Nanobody designs against uroporphyrin-III C-methyltransferase

Target, an alphaproteobacterial uroporphyrin-III C-methyltransferase (possibly a single domain of it): MAKQFDIDIARVHDEASDTDRTRLLVDRIWPRGIPKADLGHDDWIKDIAPTTELRKWFDHDPDKWREFRNRYLQELADNTDAVDRCLAWCRAGPVTLLFAAKDRDHNQAVVLRDYLKQRLKGSKS

Starting nanobody: QVQLVETGGGLVQPGGSLRLSCTASGFTISGYFATWYRQAPGKQRELVAVINADGSRSNYTDSVRGRFTISRDNTKNMVYLQMNSLKPEDTAVYYCNVDSMGSWGQGTQVTVSS

Structure prediction before any mutation:
Amino acid sequence: MAKQFDIDIARVHDEASDTDRTRLLVDRIWPRGIPKADLGHDDWIKDIAPTTELRKWFDHDPDKWREFRNRYLQELADNTDAVDRCLAWCRAGPVTLLFAAKDRDHNQAVVLRDYLKQRLKGSKS
Amino acid sequence: QVQLVETGGGLVQPGGSLRLSCTASGFTISGYFATWYRQAPGKQRELVAVINADGSRSNYTDSVRGRFTISRDNTKNMVYLQMNSLKPEDTAVYYCNVDSMGSWGQGTQVTVSS
């Protein structure tokens, strides 16, 4: 299969660069200061986000990044319904995963993008 | 018992139209995303369309974009696929799914042939 799946990530405050992309919010809590009408998201998949316990434990601490990534990957492996919802959108077309965290390198969307890409490479559509 | 039943398939000439229906019983579809898949003989099942829980957003694979429309009526517990400008390549058994249910119904056969 020669098809490549197009998944990127962006902060909720970034300007949208392409109106043809599906925009999926992957935070559990709605981003502060953004009215729902203004985000331009196609779906809010809050159940895909890390559990509240994992998010609070991580508390945006880069020193905890490696363990956070491992724990979140385990949560994703056990979260079939939310993952399948994300995958359905990804199979239909290009997707941007939206996140609110200020740290662009250490957040759940980074992990989720990699996980979804891996799942799609092993997938027989 | 939780069940999804697809109807509305049939034989149609190229350029024709069909409307598929998906009736859910044993559970309420509101709150769940829905999909249509299809499987042609000798091919793997492929996604056709996806729609979010309240029906406000949807997307389609490139092969059907502009020709097919997914919709839903949560008050009737139904999901629909309007298929226009049908081509022989659309010949397949069509299946709906709601919230990634693990079992598939029998589907509905669509045959596009002159």

Residues are numbered sequentially along each chain, not by an antibody scheme. The site centred on a helical stretch of the target bearing D81, D84, R85, A88, W89, R91 and A92, flanked by strand residue T22 and loop residues D42 and D43. All structures and shifts in binding described here were computed, and none was measured.

In the starting model, the nanobody's F33 (CDR1) lay against the target's R85 and A88. Its CDR2 placed V50 and N59 on the target's W89, with R57 forming a salt bridge to D42. Its framework residues L47 and R65 met the target around A92, and CDR3 brought D99 near D81 and S100 against D84. Every change below is in the nanobody, and the starting design served as the first lead.

1. F33→W/S58→A was predicted to bind more weakly than the current lead. The change enlarged the ring resting on the target's R85 and A88 and removed a CDR2 hydroxyl at the edge of target W89. The variant could not be placed reliably, so its contacts offered no explanation.

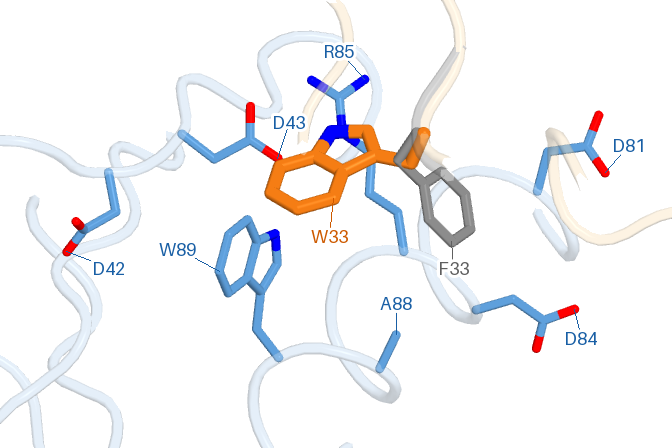
F33→W overlaid on the earlier pose near target R85 and A88, with the old side chain gray, the new one orange and target residues blue. Only one of the repeated predictions is pictured each time, with dashes for its possible hydrogen bonds; the description keeps to bonds found in a majority of the models.

2. F33→Y/N52→V was expected to reduce affinity. It added a hydroxyl to the ring on target R85 and A88, and put a nonpolar branch where CDR2's N52 had grazed target D42, D43 and W89. Valine may be a poor neighbour for two acids, though no dependable complex emerged to show this.

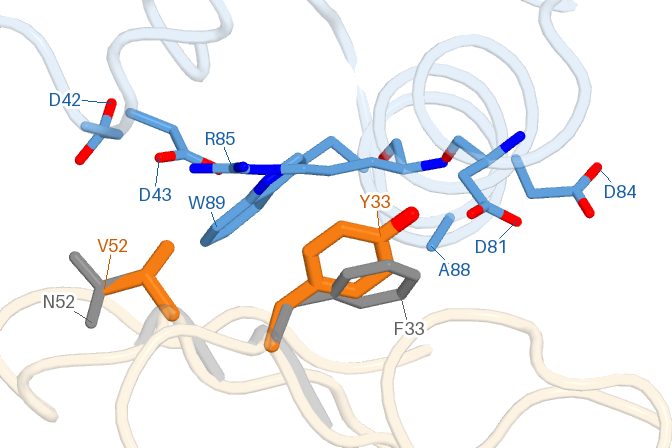
F33→Y/N52→V overlaid on the earlier pose, with target D42, D43, R85 and W89.

3. With V50→N/N52→Y/R57→Y, the nanobody was predicted to bind more weakly. V50 had given target W89 a nonpolar partner, while R57 had paired with target D42 and hydrogen-bonded to the H41 backbone. Losing that greasy contact and that charge could both have mattered, but the new arrangement was unresolved.

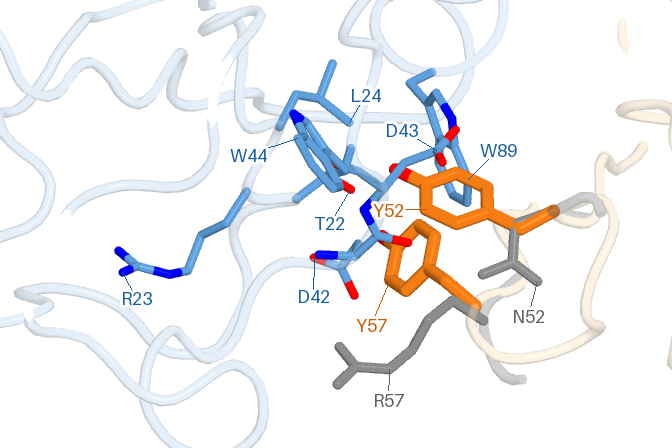
N52→Y and R57→Y overlaid on the earlier pose, beside target T22, D42 and W89.

4. V50→T/N59→H/S100→P was also expected to reduce affinity. Threonine kept valine's shape but brought a hydroxyl toward target W89. Histidine replaced an amide that had hydrogen-bonded to target T22 and lain on W89 and A92, and proline constrained CDR3 beside target D84. The model was too uncertain to separate these effects.

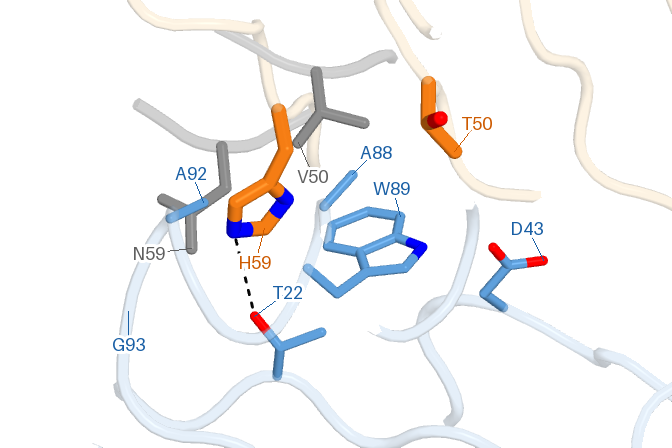
N59→H and V50→T with target T22, A88, W89 and A92.

5. N52→K/R57→S was predicted to bind more weakly. The design in effect moved a positive charge along CDR2, leaving a serine too short to reproduce R57's salt bridge with target D42. No trustworthy pose was found, and nothing suggested that K52 could stand in.

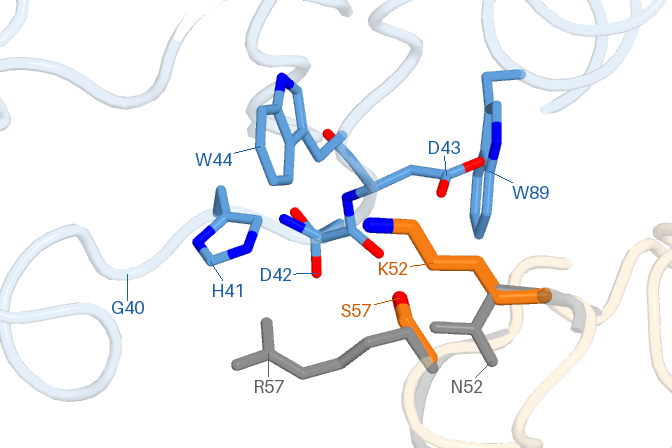
N52→K/R57→S overlaid on the earlier pose, near target H41, D42 and D43.

6. For S30→D/F33→W/M101→L, the prediction was weaker binding. Neither S30 in CDR1 nor M101 in CDR3 had touched the target consistently, so the only direct contact altered was the ring on target R85 and A88. Without a settled pose, the cause stayed open.

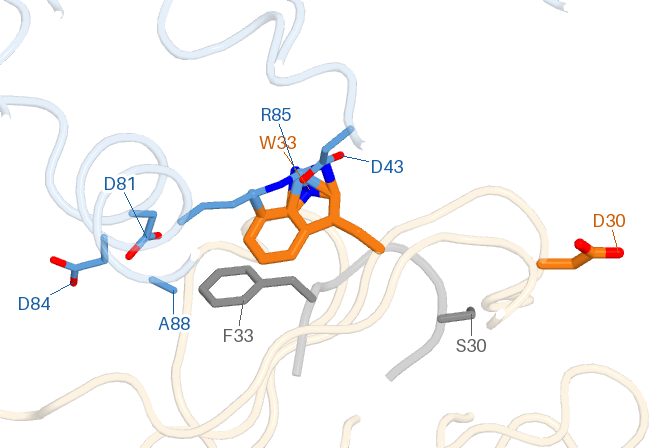
F33→W and S30→D with target D81, D84, R85 and A88.

7. R57→K/D99→A was predicted to bind far more tightly and became the current lead. K57 gave up arginine's salt bridge and backbone hydrogen bond and instead lay against target T22, D42 and W89. The nanobody's N52 settled onto W89 too, and its N59 gained a hydrogen bond to the target's A92 backbone. A99 made no lasting contact but removed an acid near target D81. A closer CDR2 fit is a plausible reason, although neither change was tested alone.

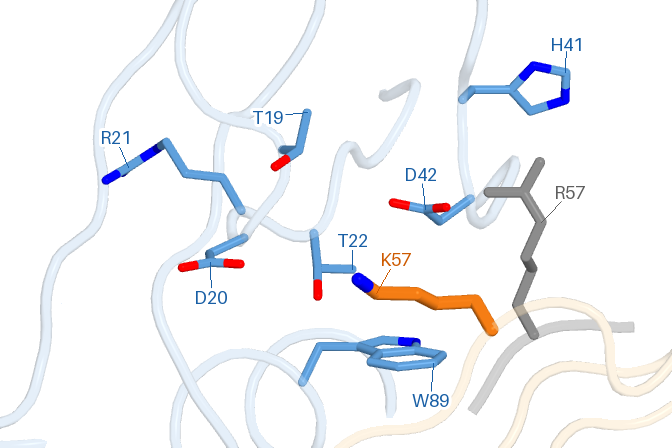
R57→K among target T22, H41, D42 and W89.

8. F33→Y/N59→E/S100→T was expected to reduce affinity sharply. Glutamate cannot donate a side-chain hydrogen bond as asparagine can, and it put a charge where N59 had met target W89 and A92. The ring on target R85 and the serine skirting D81 and D84 changed as well, and the complex became too uncertain to interpret.

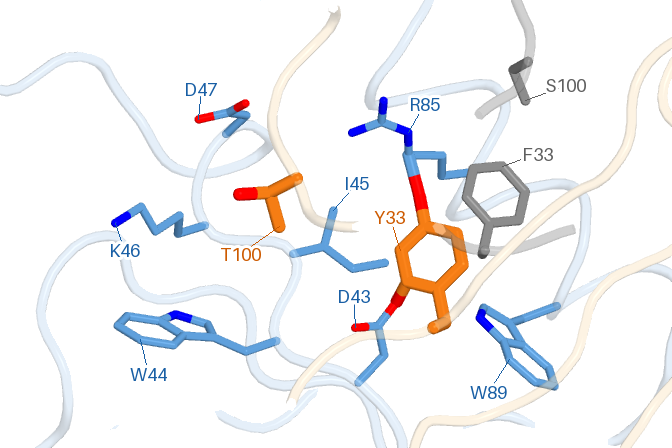
F33→Y and S100→T with target D43, W44, R85 and W89.

9. I51→A/N59→Y was predicted to bind much more weakly. I51 in CDR2 had only brushed target W89, so trimming it may have mattered more to the nanobody's own packing. Tyrosine may have fitted poorly in N59's place against target W89 and A92. Neither idea could be checked, as no reliable pose resulted.

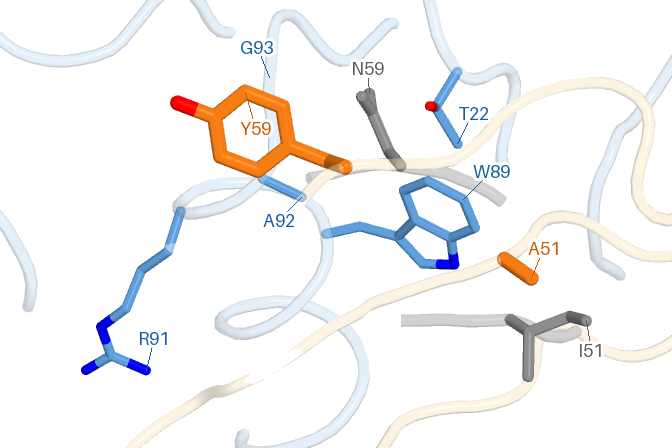
N59→Y and I51→A near target T22, W89 and A92.

10. F33→Y/N59→T/S100→Y gave a large expected reduction in affinity. The nanobody shifted: Y33 reached target D43 and W44, Y100 lay on W44 and K46, and T59 hydrogen-bonded to the backbone of A88 instead of A92. Its N52 and K57 gained polar bonds to target D42, but its L47 left target A88, R91 and A92. The new contacts apparently did not make up for losing that seat on the helix.

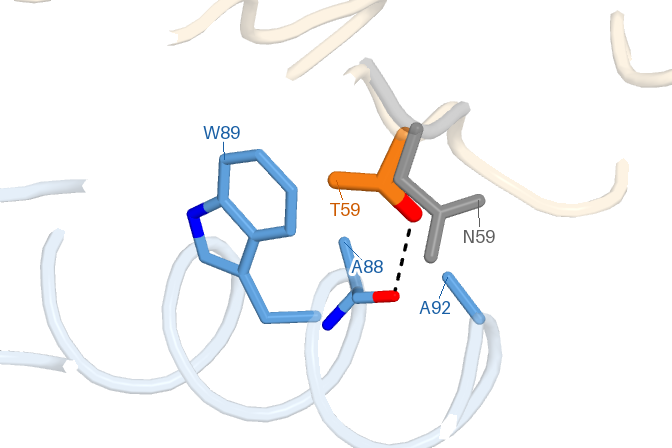
N59→T with target A88, W89 and A92, the earlier binder overlaid on the new pose.

11. The design carrying F33→L/S58→P/S100→A was predicted to bind far more weakly. It removed the aromatic face on target R85, imposed proline on the CDR2 backbone near target W89, and took away a hydroxyl near target D81 and D84. Any of these might have hurt, and the modelling yielded no clear placement.

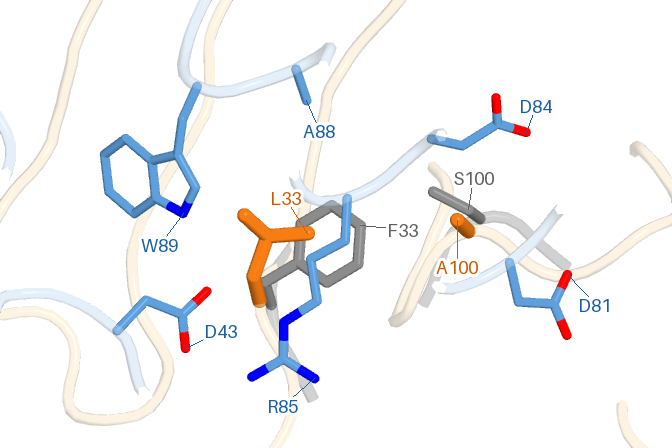
F33→L and S100→A beside target D81, D84, R85 and A88.

12. F33→W/A53→D was expected to enhance affinity and was carried forward. Where F33 had rested only on target R85, the broader indole covered D84, R85 and A88. D53 in CDR2 made no persistent contact. The nanobody's K57 formed a salt bridge with target D42 while leaving T22 and W89, and its N52 also left W89. Its N59 hydrogen-bonded to target T22, and its S100 backbone to D81. Wider coverage of the helix may explain the gain, but W33 had appeared in the weaker designs 1 and 6, so any benefit seemed to depend on the surrounding sequence.

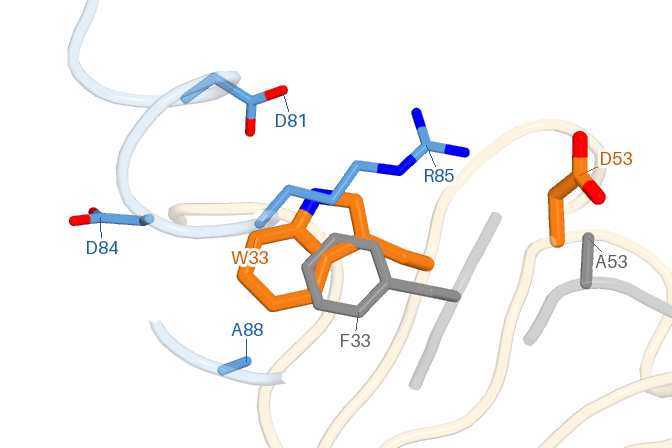
F33→W/A53→D with target D81, D84, R85 and A88.

13. T35→I/S100→R was predicted to bind much more weakly. In the current lead, S100 hydrogen-bonded to target D81 and D84, while T35 in CDR1 just reached target A88. Arginine complements those acids in charge but may have been too long for the space, or isoleucine may have disturbed nearby packing. The pose was not well defined.

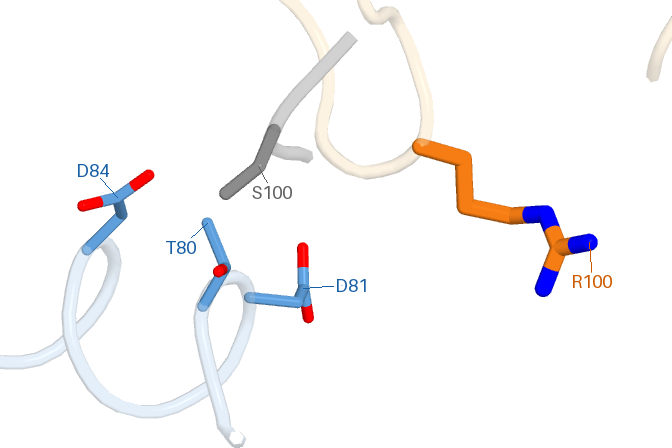
S100→R overlaid on the earlier pose, next to target D81 and D84.

14. S58→I/A99→K was expected to reduce affinity greatly. Position 58 remained marginal to target W89, as did position 99 to target D81, and the lysine formed no salt bridge. The contacts did not account for the loss.

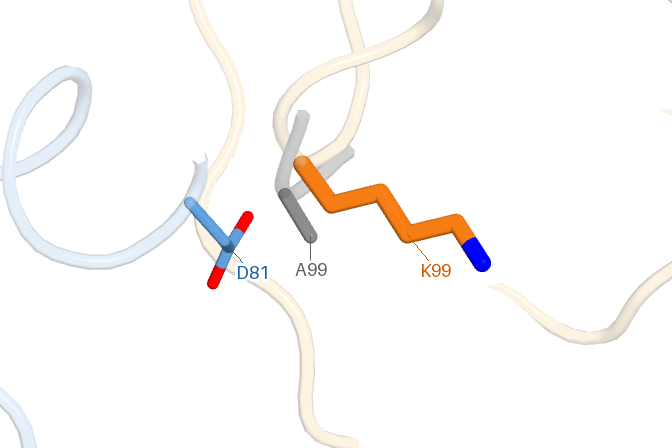
A99→K near target D81.

15. Y32→K/S58→A/A99→D was predicted to bind more tightly and became the current lead. K32 in CDR1 had no regular target contact, A58 still only grazed target W89, and the nanobody's S100 lost a hydrogen bond to target D81, so the contacts left the gain unexplained. Restoring D99 near target D81 was evidently tolerated here, which cautions against crediting design 7 to relief of charge repulsion.

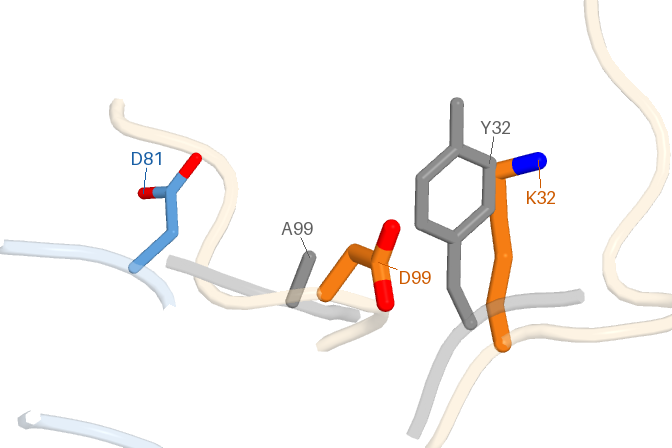
A99→D and Y32→K with target D81.

16. With V50→Y/A58→L/N59→Q, binding was predicted to be far weaker. All three CDR2 side chains grew around target W89. V50 had already met target A88 and W89, and N59 had reached the A92 backbone without glutamine's extra carbon. Crowding is a reasonable guess, though no firm pose supported it.

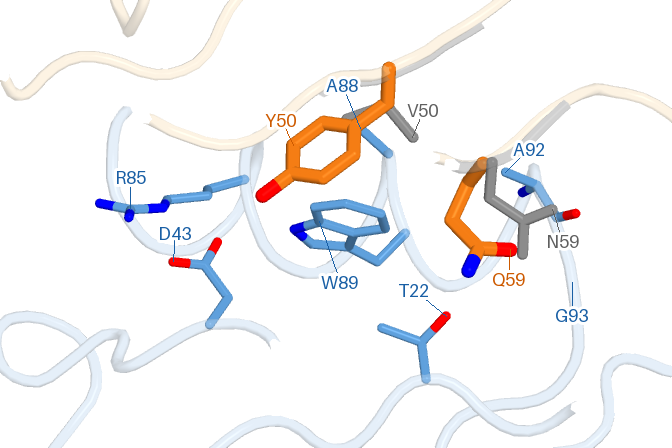
V50→Y and N59→Q overlaid on the earlier pose, with target A88, W89 and A92.

17. W33→Y/V50→S/K57→H was expected to reduce affinity steeply. It shrank the ring on target D84, R85 and A88, made the partner of A88 and W89 small and polar, and shortened the lysine that now lay along target T22, D42 and W89 again. Lost packing may have been responsible, but the variant could not be positioned with confidence.

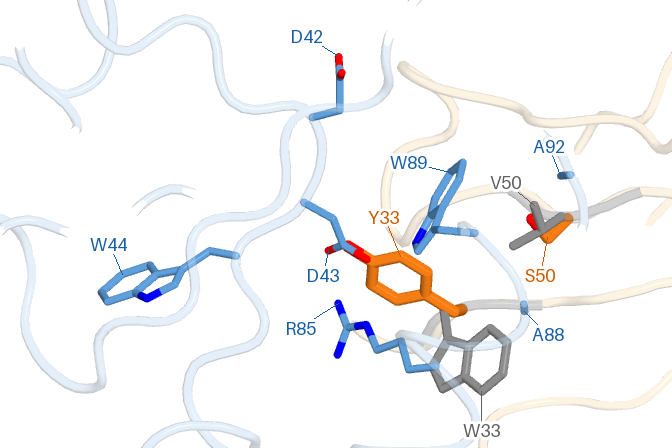
W33→Y and V50→S overlaid on the earlier pose, near target R85, A88 and W89.

18. N52→A/N59→S was predicted to bind far more weakly. Both smaller residues still touched target W89, and S59 kept the hydrogen bond to the A92 backbone. Missing were N52's hydrogen bond to the target's D42 backbone and N59's packing against A92. This suggests that one or both amides did more than simply cover W89.

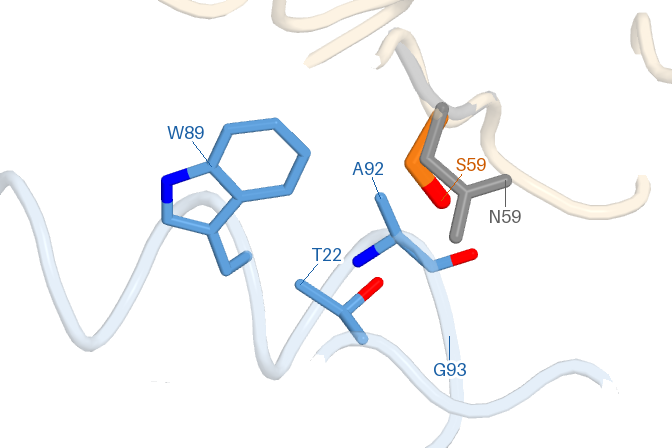
N59→S with target T22, W89 and A92.

19. For I51→L/K57→Y/S100→D, a large reduction in affinity was expected. Tyrosine replaced the flexible, charged chain along target T22, D42 and W89, aspartate put an acid beside target D84, and leucine reshaped a residue at the fringe of W89. Both charge changes looked unfavourable for this acidic rim, but the lack of a credible pose left that an inference.

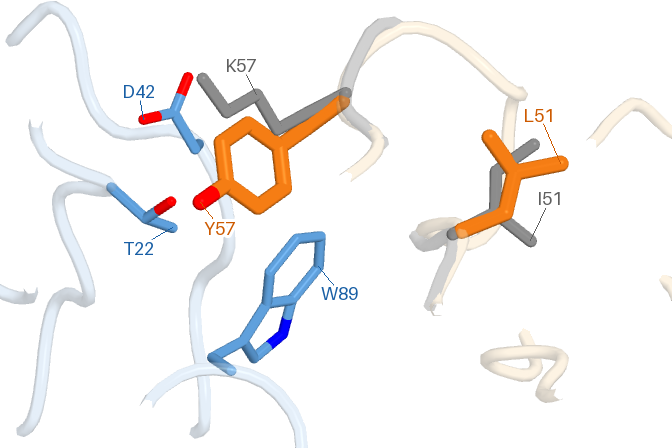
K57→Y and I51→L overlaid on the earlier pose, beside target T22, D42 and W89.

The best design overall was design 15, which differed from the start by Y32→K/F33→W/A53→D/R57→K/S58→A, position 99 having returned to aspartate. It was predicted to bind far more tightly than the starting nanobody, and its interface was modelled with confidence.

Final nanobody: QVQLVETGGGLVQPGGSLRLSCTASGFTISGKWATWYRQAPGKQRELVAVINDDGSKANYTDSVRGRFTISRDNTKNMVYLQMNSLKPEDTAVYYCNVDSMGSWGQGTQVTVSS

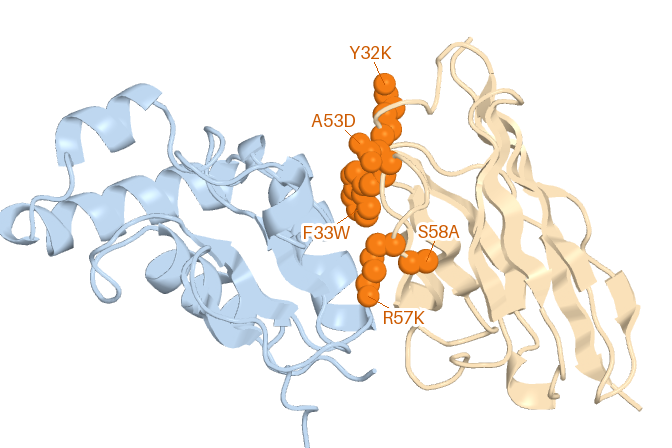
The final complex, with the target pale blue, the nanobody pale orange and side chains that differ from the start as orange spheres.

The predictions favoured a close fit of compact CDR2 side chains around the target's W89. That meant a small nonpolar V50 against A88 and W89, N52 and N59 covering W89 while hydrogen-bonding to the D42 and A92 backbones respectively, and a flexible, positive K57 along T22, D42 and W89. Elsewhere on the helix, they favoured a broad W33 over target D84, R85 and A88, in the company of K57 and D53, and a small polar S100 beside target D84. The framework residues L47, on target A88, R91 and A92, and R65, bonded to the A92 backbone, were never varied but formed part of the final interface.

The predictions went against every design that replaced the nanobody's V50, I51, N52, N59 or S100, put tyrosine or leucine at 33, or put tyrosine, serine or histidine at 57. Designs with isoleucine, leucine or proline at 58 also fared worse, and opposite charges aimed at the target's D81 and D84 brought no predicted reward. Because every design combined changes, these are patterns across designs, and none is established for a single residue.